# Designing a minibinder against a DUF952 domain-containing protein

The target is a DUF952 domain-containing protein from Actinomycetes.

Target sequence: MWHVTSTRNRASIQAHGLDWRRMGAAPGIAGSSVPEQEGCFLALSEFDSDFFVRMNNTDGPVDVWAVDGVDEGQLLESSEGFRYLPAVIPPERLRLVRKDLPPEPE

Starting binder sequence: SRRRRRVAKAERALRELAEQRLEEIERAAREEGISSEELERRLAELRRDMERMARIILYFLQRD

A model of the two together, with the target as the first chain:
């Protein structure tokens, strides 16, 4: 599974993992400046990850993190169809696999 | 408007990714000899992926 987020969250993720309570430093991928759910949004496939990279509605580049140890059955689904884990993901389960991906032109 | 630009961006992204993935599947069928069963499995997966992302695009229509 993957998590796509603003590069501005990289230092926090390296130090603390994916913790939605700490990740208010940049707009979310959908353009919101606050978390929409109490949890960590995850891409289930590389297709979803690539879509979120291109969709990037932040004001800057994004990173892609590989996430280990999460099973699809643990995920909840928002009313909009986003899949998320209602938990903090520790940094030892995260690998930065793509970084500084620029926003697509509009 | 910002909503229209976000929707257009998301729709373009979905179309381009789907076309890219379809090309990869078709290439595998012609050049790598994947079975008919594997071909159908990959096409079904692409359909599910496109449907899932289309729901997310509808989310953008509601955000303004």
């Amino acid at each position: 599974m993957w998590h796509v987020t603003s590069t501005r969250n990289r230092a926090s993720i390296q130090a603390h993992g994916l913790d939605w309570r700490r990740m208010g430093a940049a707009p979310g991928i959908a353009g919101s400046s606050v978390p929409e759910q109490e949890g960590c949004f995850l891409a289930l496939s590389e297709f979803d990850s690539d879509f979120f990279v291109r969709m990037n509605n932040t004001d800057g580049p994004v990173d892609v993190w590989a996430v280990d140890g999460v099973d699809e059955g643990q995920l909840l689904e928002s009313s909009e169809g986003f899949r998320y884990l209602p938990a903090v993901i520790p940094p030892e389960r995260l690998r930065l696999v793509r970084k500084d991906l620029p926003p697509e032109p509009e | 408007s910002r909503r229209r630009r976000r929707v257009a961006k998301a729709e373009r992204a979905l179309r381009e990714l789907a076309e890219q993935r379809l090309e990869e599947i078709e290439r595998a069928a012609r050049e790598e000899g994947i079975s008919s069963e594997e071909l159908e499995r990959r096409l079904a997966e692409l359909r599910r992926d496109m449907e899932r992302m289309a729901r997310i695009i509808l989310y953008f229509l509601q955000r303004d």

All structures here are computed, so every effect on binding is a prediction rather than a measurement.

## The two helices and the target's Phe47 and Phe51

The first variant, Met53→Leu/Tyr59→Arg in the binder's second helix, ranks better than the starting design. Leu53 keeps methionine's contacts with target Phe47 and Phe51 but leaves Asp48. Arg59 stays against target Glu80, giving up tyrosine's hydrogen bond to Glu36 and its contact with Phe82. Leucine may suit the aromatic surface, and arginine the acidic loop, but their contributions cannot be separated. Both are carried forward.

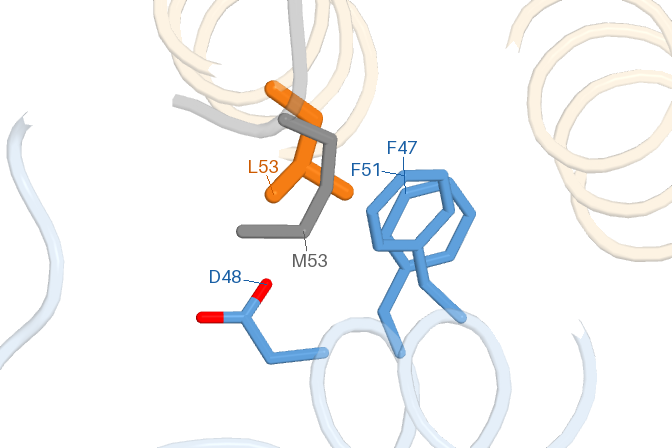
Met53→Leu beside target Phe47, Asp48 and Phe51, with the old side chain gray, the new one orange and target residues blue. Dashes in these pictures mark polar contacts in a single prediction; the text counts only contacts that most of the models share.

Ala10→Met/Asp49→Trp is a predicted loss against that design. Met10, in the first helix, adds target Phe51 to alanine's contact with Met55. Trp49 replaces a like-charge approach to target Asp48 with a hydrogen bond. However, binder Leu14, Leu17 and Leu46 all lose target Phe47, suggesting that the added bulk disturbs the surrounding fit.

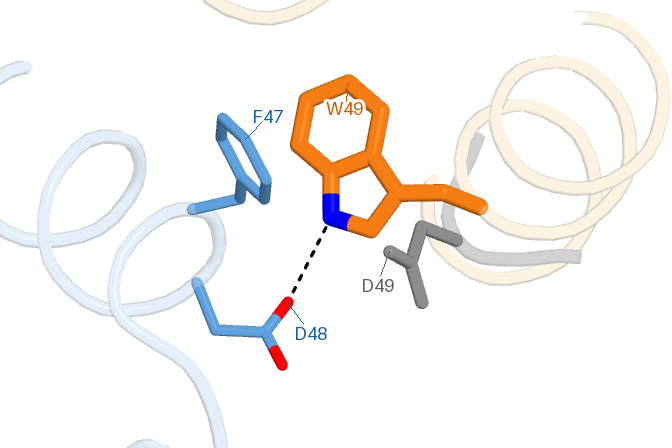
Asp49→Trp with target Phe47 and Asp48.

Leu17→Phe, on its own, ranks far worse. The first-helix leucine touches target Phe47, Asp50, Phe51 and Arg54, whereas the phenylalanine variant cannot be placed reliably on the target. A rigid ring probably does not fit this space, though there are no dependable contacts to confirm it.

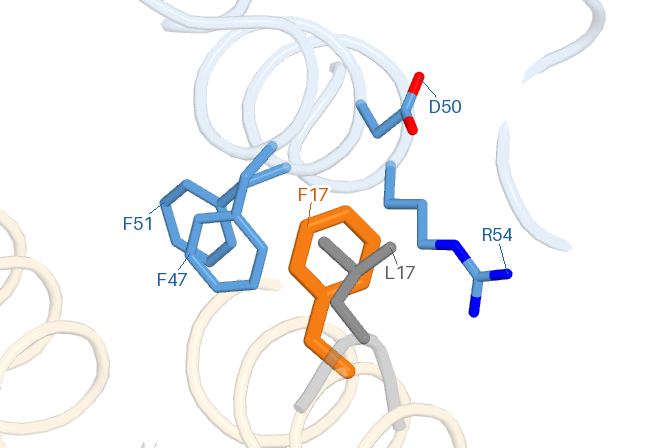
Leu17→Phe with target Phe47, Asp50, Phe51 and Arg54.

## The surface around the target's Met55 and Phe82

Ile56→Met/Phe60→Trp, in the second helix, is expected to enhance affinity. Met56 retains target Gly81 and Phe82 and also reaches Phe51 and Phe52. Trp60 keeps phenylalanine's contacts with target Ala30, Glu80 and Phe82, adds Phe51 and Met55, and hydrogen-bonds to the Glu80 backbone. A flexible methionine and a broad indole with a hydrogen-bond donor plausibly fill this surface more completely. The pair joins the best design so far.

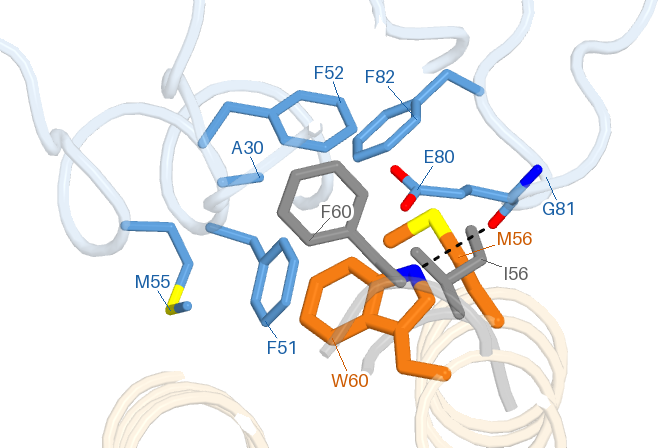
Ile56→Met/Phe60→Trp among target Ala30, Phe51, Phe52, Met55, Glu80, Gly81 and Phe82.

With Ala10→Trp/Leu46→Met, the predicted loss is large. Trp10 stays on target Met55, hydrogen-bonds to its backbone and reaches Ala30 and Asn57, but abandons alanine's contact with Phe51. In the second helix, Met46 fails to hold leucine's contact with target Phe47. The new peripheral contacts seem a poor exchange for those on the two rings.

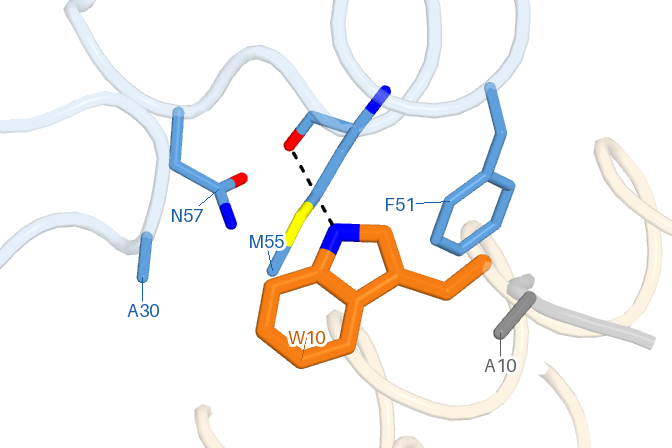
Ala10→Trp with target Ala30, Phe51, Met55 and Asn57.

## The binder's first helix

Arg6→Met/Leu14→Phe is expected to be a weaker binder than the best design so far. Arg6 hydrogen-bonds to the backbone of target Ala30 and Gly31 and forms a salt bridge with Glu80. Methionine can do neither and only grazes target Met55 and Asn57. Phe14 meets target Phe47 as leucine does, so the missing polar anchor is a plausible cause, though the ring may contribute.

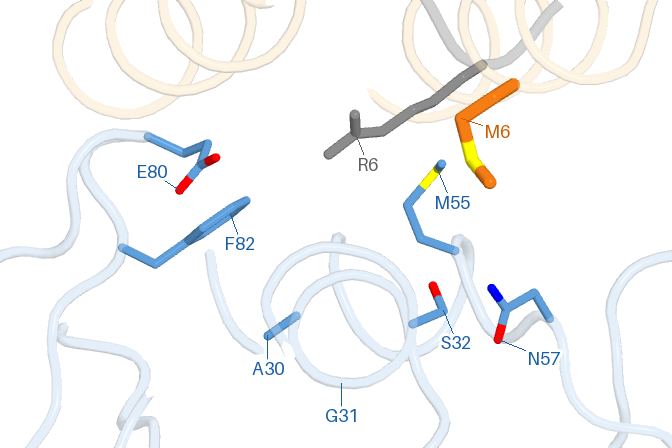
Arg6→Met with target Ala30, Gly31, Met55, Asn57 and Glu80.

The single substitution Leu17→Arg ranks much worse. Arginine keeps target Phe47 and forms a salt bridge with Asp50, but loses Phe51 and Arg54. Binder Trp60 also slips off target Phe51. Taken with the phenylalanine result, this suggests that the site needs leucine's compact, nonpolar shape, for which an ion pair is no substitute.

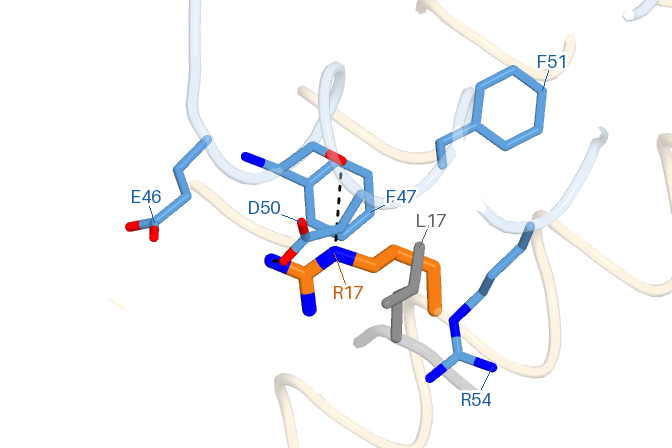
Leu17→Arg with target Phe47, Asp50, Phe51 and Arg54.

Leu14→Phe/Ile57→Val is expected to reduce affinity sharply. Phe14 shifts from target Phe47 to Phe51, which the shortened second-helix residue 57 still touches. Meanwhile, binder Arg6 loses its hydrogen bond to target Ala30, binder Ala10 loses Phe51, and binder Leu17 loses Arg54. The first helix appears to sit differently, and either substitution could be responsible.

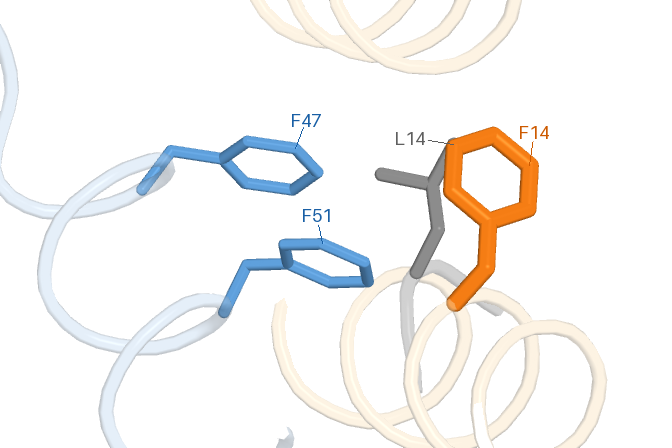
Leu14→Phe with target Phe47 and Phe51.

## Near the target's Glu77 and Glu80

Arg59→Leu gives a predicted gain. Arginine forms a salt bridge with target Glu77 and lies against Glu80 and Gly81, while leucine touches only Glu80. The salt bridge to Glu77 passes to binder Arg55, one turn away. Position 59 therefore seems not to need a charge, and leucine may relieve competition between neighboring arginines while favoring the helix. Leu59 is kept in the best design so far.

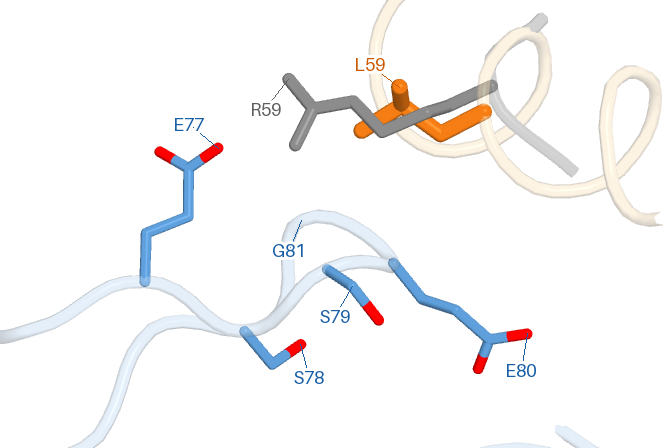
Arg59→Leu beside target Glu77, Glu80 and Gly81.

## The aromatic patch and its rim

Ala10→Val/Leu14→Lys ranks far worse. Val10 makes only marginal contact with alanine's partners, target Phe51 and Met55, and Lys14 leaves Phe47 to brush Phe51. Binder Arg6 also loses its links to target Ala30 and Glu80. Valine's branching is unfavorable in a helix and lysine's charge is ill suited to an aromatic surface, so both may matter.

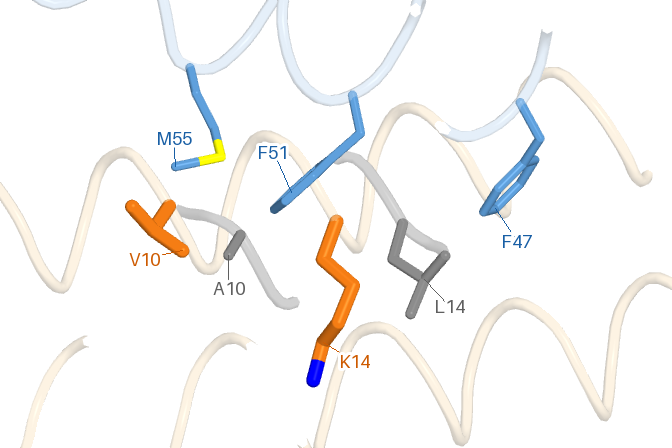
Ala10→Val/Leu14→Lys with target Phe47, Phe51 and Met55.

A much weaker binder is expected from Ala10→Ile/Trp60→Lys. Ile10 keeps target Met55 but loses Phe51. Lys60 forms a salt bridge with target Glu36 and still touches Glu80 and Phe82, but surrenders Ala30, Phe51, Met55 and the backbone hydrogen bond. A slender, charged chain probably cannot replace the indole, although position 10 shares the suspicion.

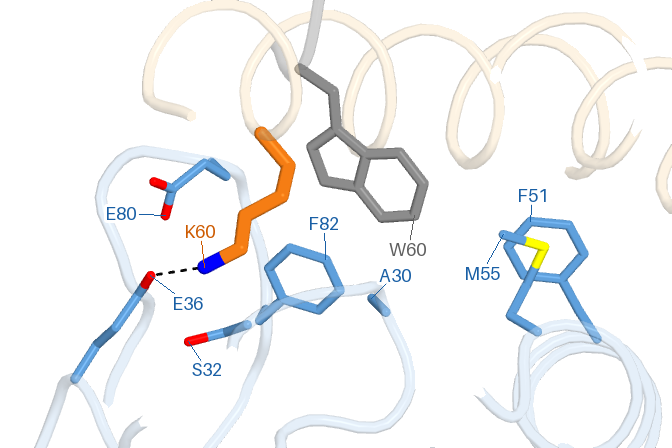
Trp60→Lys with target Ala30, Glu36, Phe51, Met55, Glu80 and Phe82.

## The binder's tail and second helix

Arg63→Lys leaves the ranking about the same and is not retained. In the binder's terminal loop, arginine has no persistent partner, and lysine only skims target Ser79 and Glu80. Trading one loosely held positive charge for another appears to matter little.

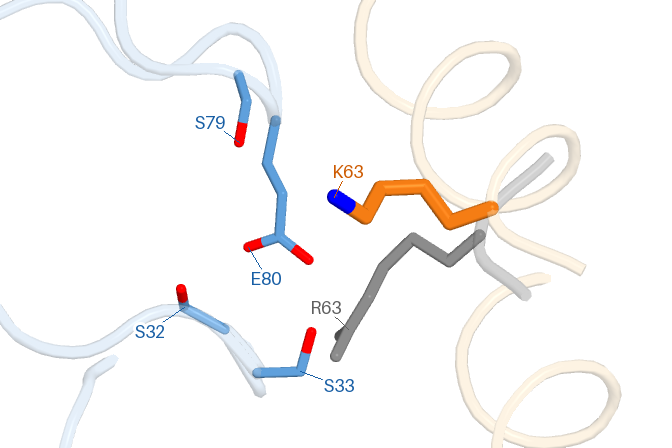
Arg63→Lys near target Ser79 and Glu80.

Lys9→Phe/Leu53→Tyr brings a large predicted loss. Phe9 extends lysine's contact with target Met55 to Asn56 and Asn57. Tyr53 keeps target Phe47, Asp48 and Phe51, all of which leucine touches at this stage, and adds a hydrogen bond to Asp48. Yet binder Ala10 and Ala13 both lose target Phe51, as though one or both new rings were propping the first helix away.

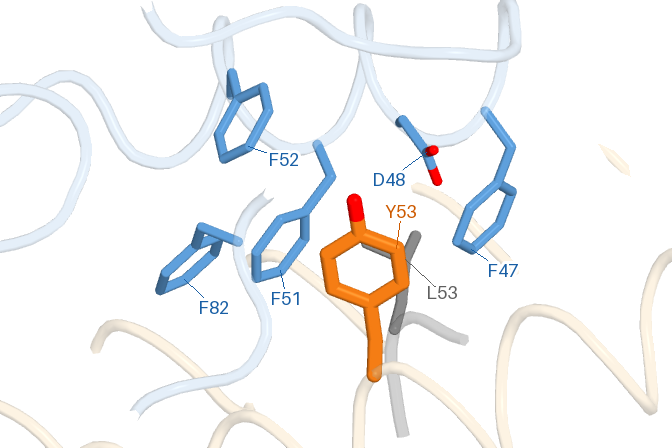
Leu53→Tyr with target Phe47, Asp48 and Phe51.

For Leu53→Val alone, predicted affinity is essentially unchanged, and leucine stays. Valine still reaches target Phe47 and Phe51 but drops Asp48, while binder Arg21 loses Phe47. A modest aliphatic side chain touching both rings seems sufficient here.

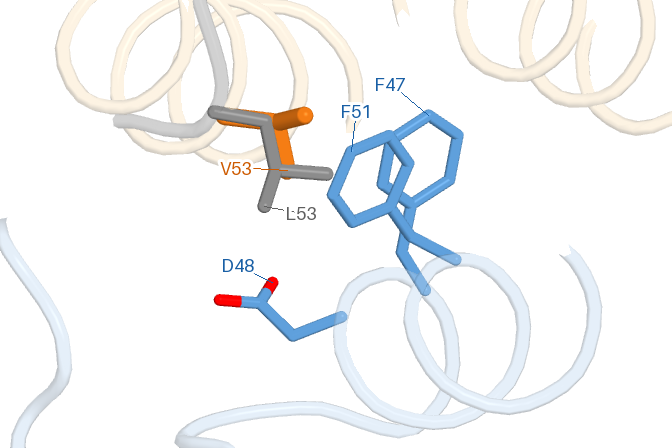
Leu53→Val with target Phe47, Asp48 and Phe51.

Arg63→Tyr ranks about level with the best design so far and is set aside. Unlike the unengaged arginine, tyrosine rests against target Val34, Ser79 and Glu80 and hydrogen-bonds to Ser79. The contacts do not explain why no gain follows; perhaps ordering a mobile tail costs as much as they return.

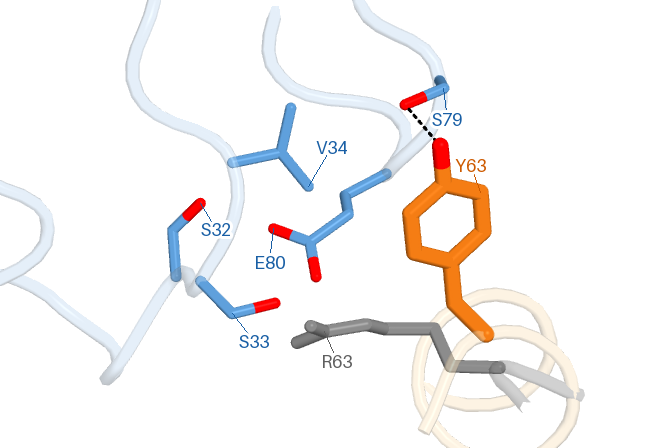
Arg63→Tyr with target Val34, Ser79 and Glu80.

Glu16→Trp/Met56→Ala ranks far worse. Trp16, in the first helix, lies against target Arg54 but cannot make glutamate's salt bridge. Ala56 keeps only target Phe82, losing Phe52 and Gly81, and binder Arg6 again lets go of target Ala30 and Glu80. The lost ion pair and the space vacated by methionine are both plausible causes.

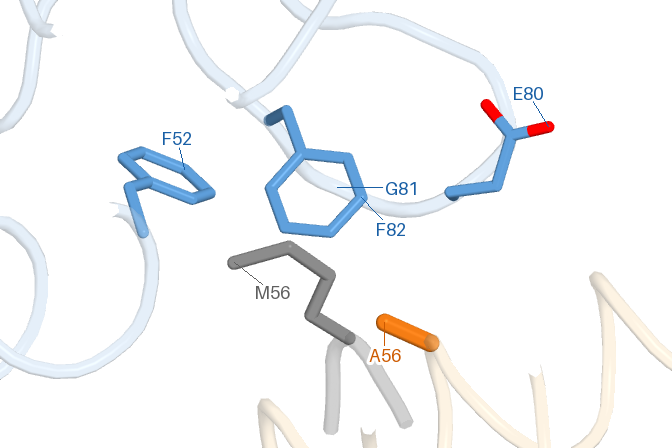
Met56→Ala with target Phe52, Glu80, Gly81 and Phe82.

## What the target wants from a binder

The best design overall carries Met53→Leu/Ile56→Met/Tyr59→Leu/Phe60→Trp. It ranks far better than the starting design, and its interface is predicted with confidence.

Final binder sequence: SRRRRRVAKAERALRELAEQRLEEIERAAREEGISSEELERRLAELRRDMERLARMILLWLQRD

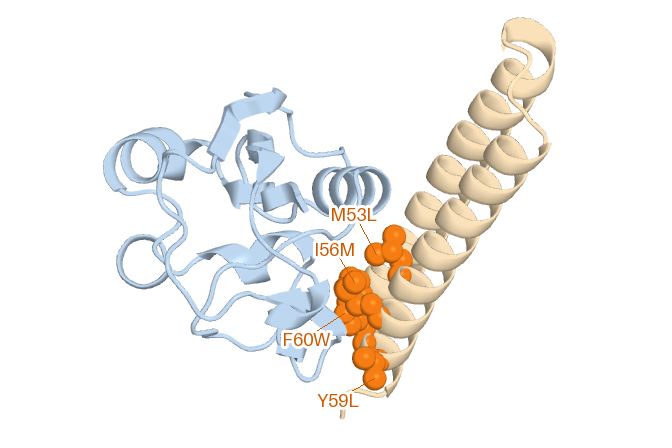
The final complex, with the target pale blue, the binder pale orange and side chains that differ from the start as orange spheres.

The predictions favor close, nonpolar coverage of target Phe47 and Phe51. Binder Leu17 has the clearest support, since both single replacements rank far worse. Leu14, Leu46 and Ile57 surround it on this patch, and position 53 accepts leucine or valine. Alanine is the safest choice at binder position 10: every variant enlarging it ranks worse, although each also carries a second substitution.

Toward target Phe52, Met55 and Phe82, the models favor the larger pair of binder Met56 and Trp60, with the tryptophan also hydrogen-bonding to the target backbone. Leucine is preferred over arginine at binder position 59, while position 63 is indifferent among the residues tried.

Charged side chains appear to belong at the rim, where binder Arg6, Glu16, Arg52 and Arg55 pair with target Glu80, Arg54, Asp48 and Glu77, respectively, though none is tested alone. The predictions argue against new charges on the aromatic patch, extra bulk where the first helix lies close to the target, and any added hydrogen bond or salt bridge that comes at the expense of existing contacts with Phe47 and Phe51.